User: The target is gluconokinase from Corynebacterium, and the binder is a minibinder.

Target sequence: MSSQETPATLHVVVMGVSGSGKTTLARAFAEKTGWQLQEADDLHPEGALEILQDGKLPPEEGRRTWLRIVRDWIADEAAQGNNTVTACTALRIDHREILNDAGENATVFYVHLYGTEDVLAERMKNRVGDADMPRELLTAQLEDLQRLTPGEKGIQLDVSRTPEQLLDDALNAAMFAKKAYAR

Starting binder: MKLPDFLKNPEEREKAIEFIKKHFGLSDEQFEIIAEEVTEEQLEKLFNSLGWEDEDIDEVIRQLQ

Co-folded model of the target and the binder:
Amino acid sequence: MSSQETPATLHVVVMGVSGSGKTTLARAFAEKTGWQLQEADDLHPEGALEILQDGKLPPEEGRRTWLRIVRDWIADEAAQGNNTVTACTALRIDHREILNDAGENATVFYVHLYGTEDVLAERMKNRVGDADMPRELLTAQLEDLQRLTPGEKGIQLDVSRTPEQLLDDALNAAMFAKKAYAR
Amino acid sequence: MKLPDFLKNPEEREKAIEFIKKHFGLSDEQFEIIAEEVTEEQLEKLFNSLGWEDEDIDEVIRQLQ
Repeated sequence: MSSQETPATLHVVVMGVSGSGKTTLARAFAEKTGWQLQEADDLHPEGALEILQDGKLPPEEGRRTWLRIVRDWIADEAAQGNNTVTACTALRIDHREILNDAGENATVFYVHLYGTEDVLAERMKNRVGDADMPRELLTAQLEDLQRLTPGEKGIQLDVSRTPEQLLDDALNAAMFAKKAYAR
Repeated sequence: MKLPDFLKNPEEREKAIEFIKKHFGLSDEQFEIIAEEVTEEQLEKLFNSLGWEDEDIDEVIRQLQ
């Protein structure tokens, strides 16, 4: 940067429970924008995937440690002046507060892919590469989920919409957010 | 009343714009600059994606004072 200040950056987090299509949307968003992509499920500590495959949520301290790793990547990209998109469950308000702490000039903006349990369960059955995630995990995640509050930065998109519609809406919101949060 | 009436009802349009300004922390001047760069359809899609009921909008505006 020609200035000595870090530029304002936007960090989209595609959030939601298993089966919502977070990874698909995040990848399409990154491909369209050229933004840096993170798949938070790749960063789970050893043993956490086994707990999830057993239909349970990992212990909270482990989840918070994992989220700090996800946040630190976002912060590092922000310090380099890069915008990002992350696929991450980010189910609870206090989990999103961890992710929000990504730097003074970094804005985290949520895209929540929501749906009813029945719709999400049907999507899980039909997803390639998701065969090991049990229905019990979906139920546990939905019980854990705290939807975005009015004061949180983000939008909410219904998973029943087409992938093209979801991407268009996410891109539209991100473009507006970049303009709104620019210094 | 559902928030998809953005373009059809001037009173609901005004409330929706106020919600957007409060949600994104925009002054009137900042919003007007951005609004010159986006279409009404894009604003409507954004507002619908916020996903708030009419009663929720009033409460959010009050809370974000």

All structures and binding effects here are computed estimates that only experiments could confirm.

What happens when the binder gets F31L in helix 2 and L50H in helix 3?

Expert: Predicted binding is greatly reduced. In the starting design, F31 grazes target F176 and the backbone of L50 hydrogen-bonds to target Q156. The variant cannot be placed reliably on the target, and since histidine could make the same backbone bond, the contacts leave the loss unexplained. The starting design remains the baseline.

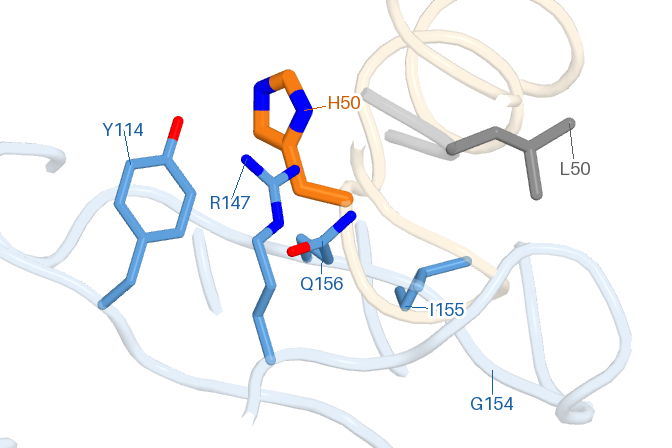
L50H overlaid on the earlier pose near target I155 and Q156, with the old side chain gray, the new one orange and target residues blue. These views use one predicted model apiece and draw its polar contacts as dashes; the text follows the consensus of the predictions, so the two can differ.

User: What about F24H in helix 1 with V60F in helix 4?

Expert: The pair is predicted to be strongly deleterious. F24 nestles among target F109, F176, A177, A180 and Y181, while V60 rests on target P150. No dependable binding mode emerges afterward. Polar histidine plausibly suits that hydrophobic patch poorly, though the bulkier F60 may contribute.

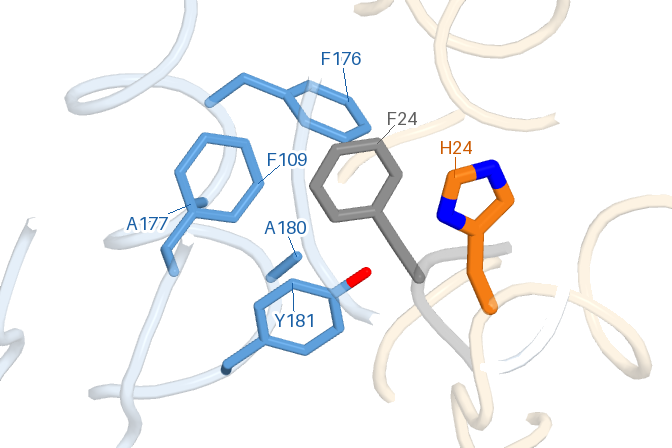
F24H among target F109, F176, A177, A180 and Y181.

User: How does W52Y, in the loop after helix 3, fare with D56E in helix 4?

Expert: Predicted binding is improved, and both changes enter the baseline. W52 lies against target T149 and P150, whereas the smaller Y52 keeps only P150. Neither acidic residue at binder position 56 touches the target steadily, and binder H23 loses its hydrogen bond to the P150 backbone. These contacts do not account for the gain.

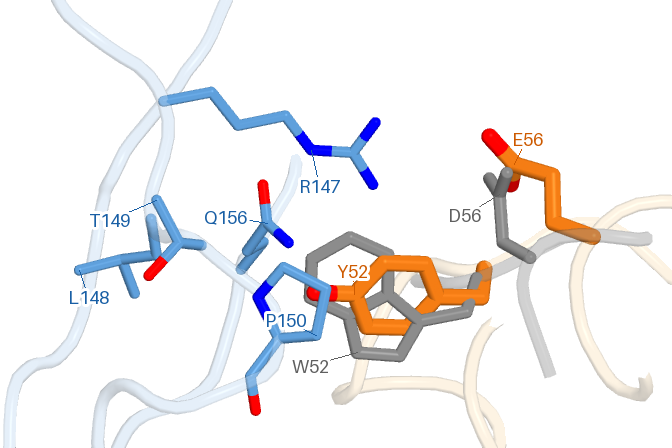
W52Y and D56E, shown with target L148, T149 and P150.

User: Suppose we add H23F in helix 1, Q30E in helix 2 and V38F in the following loop.

Expert: This is expected to be a stronger binder, and it becomes the baseline. F23 gives up the histidine's hydrogen bond to the target G154 backbone and only brushes the surface. Positions 30 and 38, however, gain steady contacts they lacked: E30 forms a salt bridge with target R183, and F38 packs against target M175, F176 and K179. The backbone of binder G25 also picks up a hydrogen bond to R183. Charge pairing and wider hydrophobic coverage probably help, but no single change can be credited.

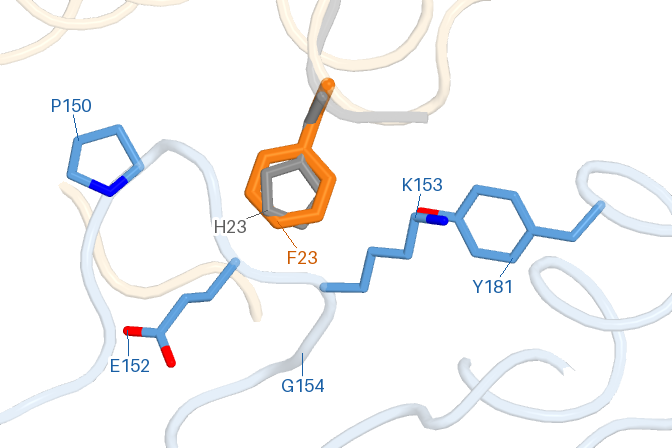
H23F beside target P150, E152, G154 and Y181.

User: From there, what do F24I and F38W do?

Expert: They make a far poorer predicted binder, so the baseline stands. Both phenylalanines contact target F176 and its neighbors, and the variant has no trustworthy placement. Branched isoleucine may fail to fill the space of a flat ring, or tryptophan may be too large at 38.

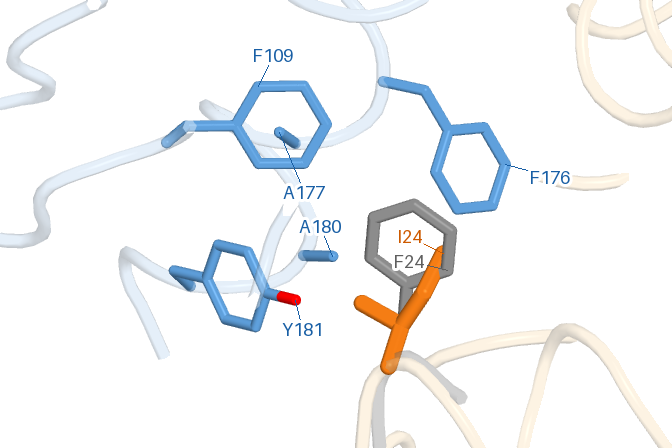
F24I overlaid on the earlier pose, with target F109, F176 and Y181.

User: And F38L with K45I in helix 3?

Expert: By the model, this variant is much less likely to bind. Its contacts are uncertain, but isoleucine cannot reproduce the salt bridge from K45 to target D168, and leucine offers less surface than F38 to target M175, F176 and K179. Either could matter.

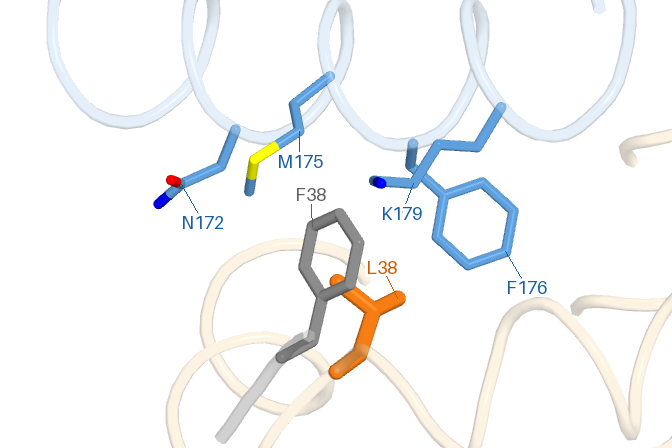
F38L near target M175, F176 and K179.

User: What comes of I20Y in helix 1 and L26W in the loop after it?

Expert: Predicted binding is sharply reduced. I20 and L26 both lean on target F176, with L26 also reaching target A180 and R183. The model finds no convincing complex with the replacements, which suggests that large aromatics crowd this closely packed area.

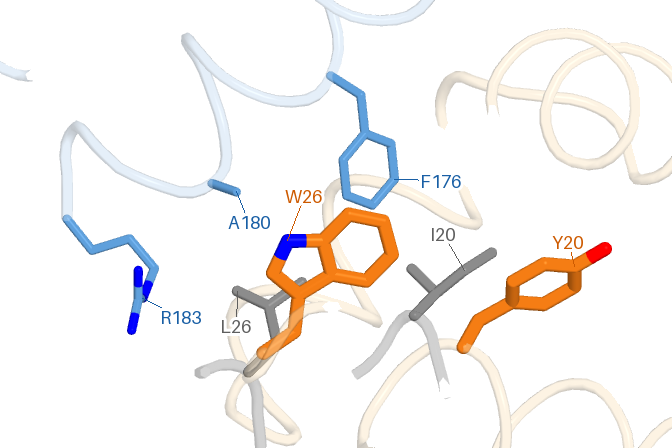
L26W and I20Y overlaid on the earlier pose, with target F176, A180 and R183.

User: How about a trial combining F38V with S49Q and L50F in helix 3?

Expert: It is expected to be a much weaker binder. Helix 3 actually gains contacts: Q49 keeps the serine's contact with target I155, reaches target L157 and hydrogen-bonds to target D169, while F50 adds packing against I155. Both retain their backbone bonds to target Q156. But V38 only skims the patch that F38 covers, and target R183 loses its hydrogen bond from binder G25 and its packing with E30. Those losses may outweigh the additions, so new contacts alone are a poor guide.

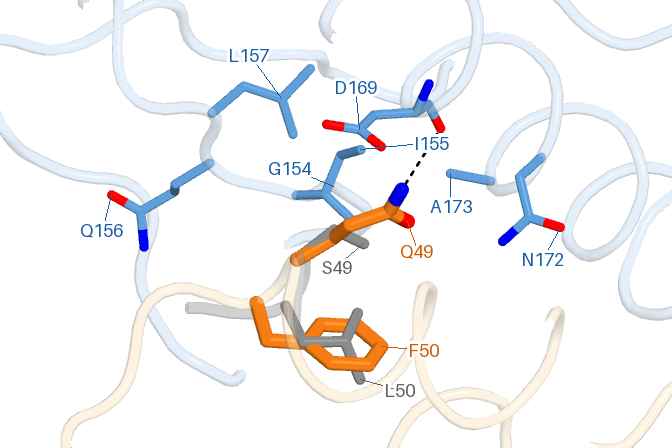
S49Q and L50F alongside target I155, Q156, L157 and D169.

User: What if helix 3 takes L46A and L50G?

Expert: The effect is predicted to be severely deleterious. L46 sits against target A173 and F176, and the L50 backbone bonds to target Q156, but the variant's position is unresolved. Alanine removes hydrophobic bulk, and flexible glycine may loosen the helix that presents the backbone bond.

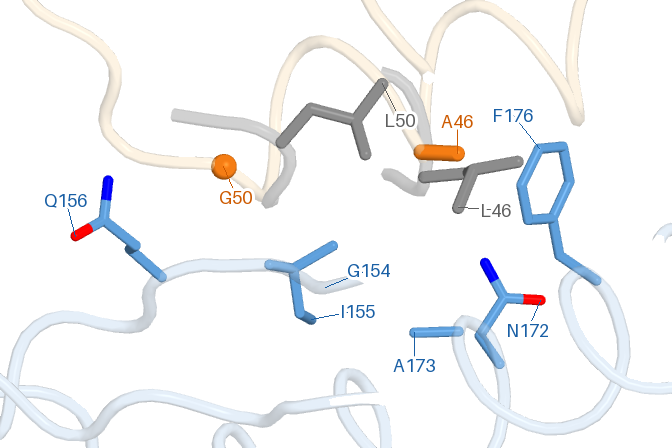
L50G and L46A near target Q156, A173 and F176.

User: What is the result of F38Y with S49Y?

Expert: A much poorer predicted binder results, with no reliable fit to inspect. S49 lies close to target I155 and bonds backbone to backbone with target Q156, so a ring may be hard to accommodate there. Y38 also brings a hydroxyl to a largely nonpolar contact around target F176.

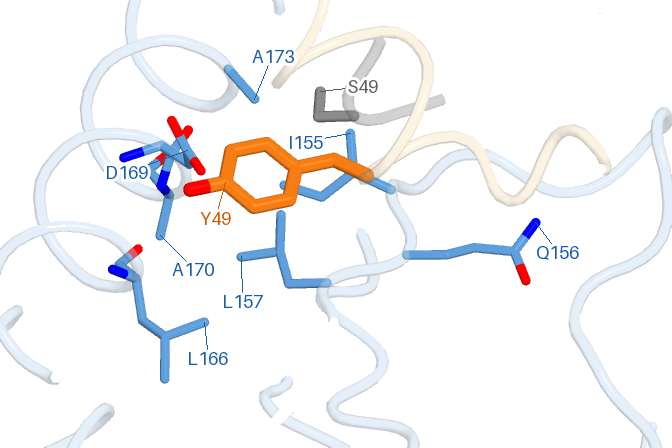
S49Y overlaid on the earlier pose, with target I155, Q156, L157 and D169.

User: And F38M with K45R?

Expert: Predicted binding is essentially unchanged, and the baseline is kept. Of the target residues under F38, M38 retains only F176. R45 moves the salt bridge from target D168 to D169 and touches target N172. Binder E30, E37 and L43 lose their packing against target R183, K179 and F176, respectively. Keeping a hydrophobic side chain and a positive charge may be enough here, although one change could be offsetting the other.

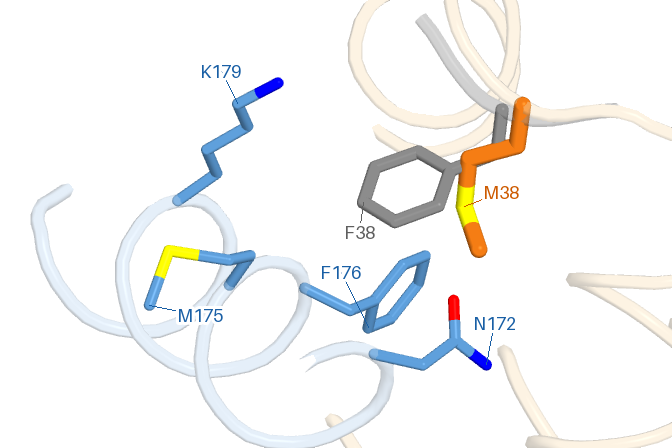
F38M near target N172, M175, F176 and K179.

User: Where do F24S and E30L lead?

Expert: They leave the design far less likely to bind, by the model. No credible complex is obtained. Serine is presumably too small and polar to replace F24 between target F109, F176 and Y181, and leucine lacks the charge that pairs E30 with target R183.

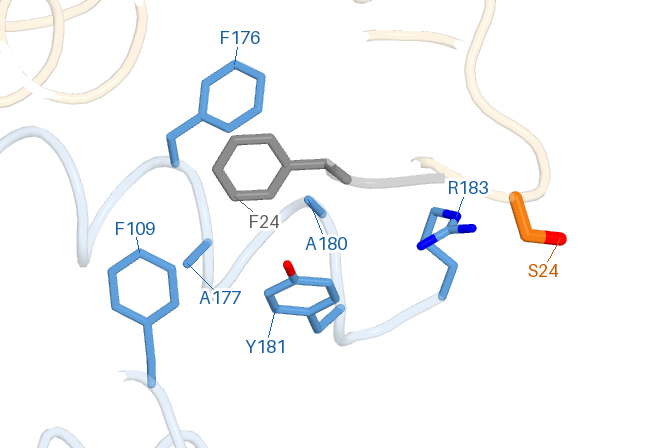
F24S overlaid on the earlier pose, with target F109, F176, Y181 and R183.

User: How do L43A, L46Y and S49V, all in helix 3, turn out?

Expert: Predicted binding is heavily reduced, and the new contacts cannot be assigned. In the baseline, both leucines press on target F176 and S49 pairs with the target Q156 backbone. Alanine could leave a gap, tyrosine could crowd its neighbors, and valine is an awkward helix residue, but this trial cannot separate them.

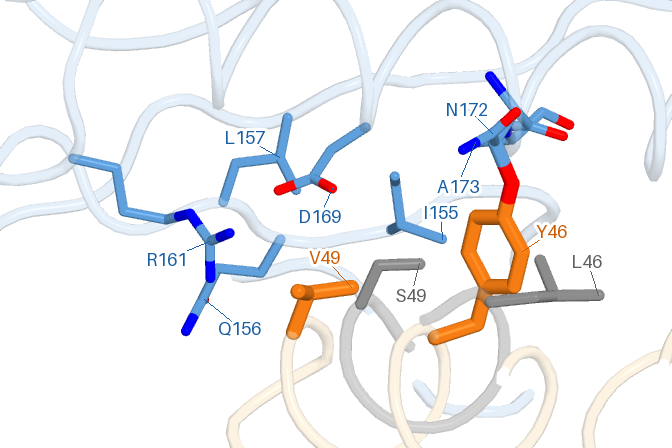
S49V and L46Y beside target I155, Q156, N172 and A173.

User: What about F24L and V60W, together with E37Q in helix 2?

Expert: This set is predicted to be highly deleterious. L24 still meets target F176 and Y181, adding a backbone hydrogen bond to the latter, but loses target F109, A177 and A180. Q37 replaces a salt bridge to target K179 with a hydrogen bond, and W60 rests on target P150 as valine does. Binder Y52 gains a bond to the target L148 backbone, while I20 leaves F176, and the G25 bond and E30 packing at target R183 disappear. An underfilled site at 24 is a plausible cause, consistent with the histidine, isoleucine and serine variants.

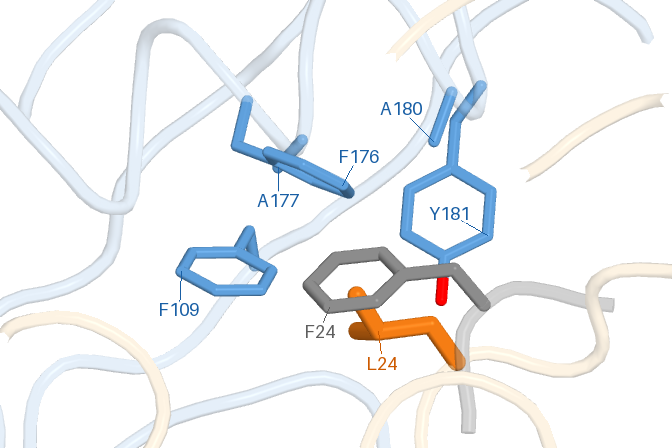
F24L among target F109, F176, A177, A180 and Y181.

User: What happens with E30W, F38W and S49Y?

Expert: A far weaker binder is expected, with no well-defined binding mode. W30 cannot form the glutamate's salt bridge to target R183, and the other changes add bulk where F38 meets target F176 and S49 meets target I155. F38W and S49Y each appear in an earlier unfavorable trial, though never alone.

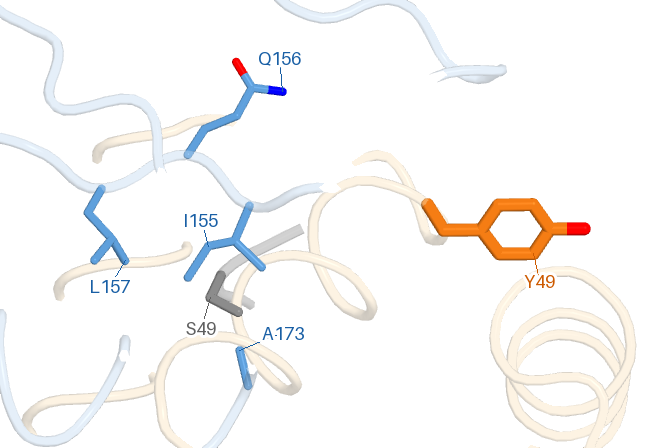
S49Y overlaid on the earlier pose, with target I155, Q156, L157 and A173.

User: And E30W with L50E and, in helix 2, I34Y?

Expert: Predicted binding is again greatly reduced, and the model cannot settle on a placement. Besides removing the charge facing target R183, these changes enlarge I34, which fits against target F176, K179 and A180. They also put a charge at 50, whose backbone bonds to target Q156 in the baseline. Any of these might contribute.

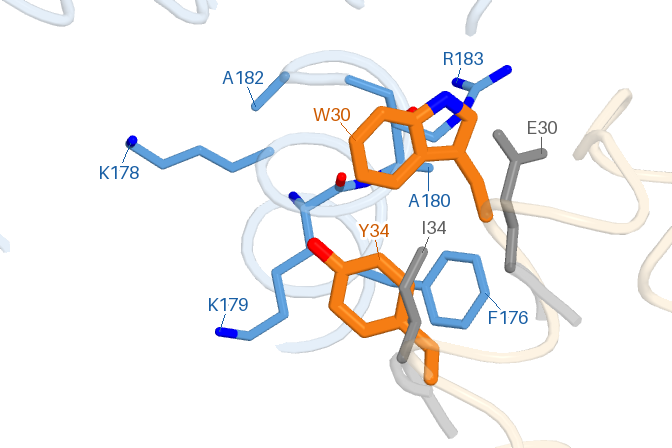
I34Y and E30W overlaid on the earlier pose, with target F176, K179, A180 and R183.

User: How does the design fare with F23Q, F31I and K45T?

Expert: It becomes a much poorer predicted binder, without a dependable pose. F23 touches the target only lightly, but in this baseline F31 packs against target F176, and K45 pairs with target D168. Losing the ring at 31 or the charge at 45 would fit the earlier trials containing F31L and K45I, although F23Q cannot be excluded.

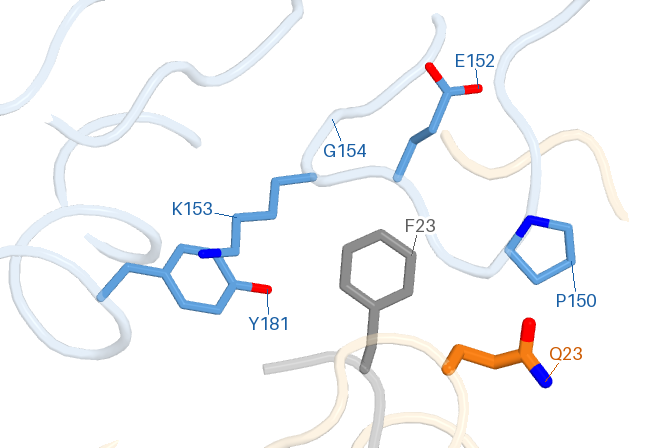
F23Q beside target P150, E152, G154 and Y181.

User: Which design is best overall?

Expert: The baseline carrying H23F, Q30E, V38F, W52Y and D56E is a far better predicted binder than the start, and its interface is modelled with confidence.

Final binder: MKLPDFLKNPEEREKAIEFIKKFFGLSDEEFEIIAEEFTEEQLEKLFNSLGYEDEEIDEVIRQLQ

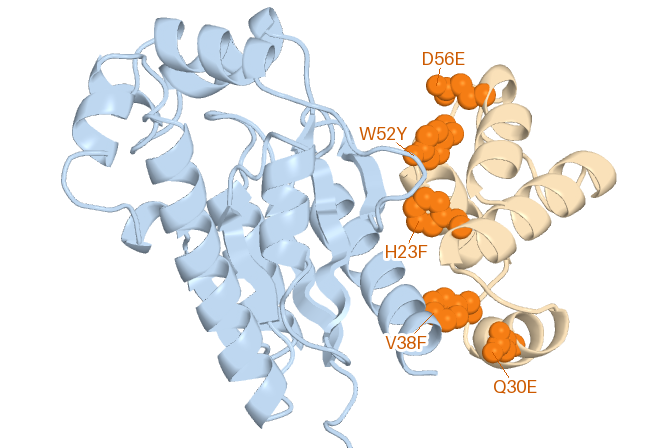
The whole final complex, with the target pale blue, the binder pale orange and the side chains that differ from the start as orange spheres.

User: What does this target want from a binder?

Expert: The predictions favor a fitted hydrophobic surface around target F176, built from binder I20, F24, L26, F31, I34, F38, L43 and L46. Phenylalanine is preferred at 24, where it spans target F109 and the helix bearing F176. It also suits 38, where methionine is tolerated alongside R45.

Around that core, they favor complementary charges: acidic side chains at binder 30 and 37 for target R183 and K179, and a basic one at 45 for target D168 or D169. A small serine at binder 49 and leucine at 50 present backbone hydrogen bonds to target Q156, while binder Y52, V60 and L64 cover target P150.

The predictions disfavor shrinking the core residues markedly, making them polar, removing the paired charges, or placing large aromatics at binder 20, 26, 34, 46 or 49. Because every trial combines changes, each of these preferences for a single position remains an inference.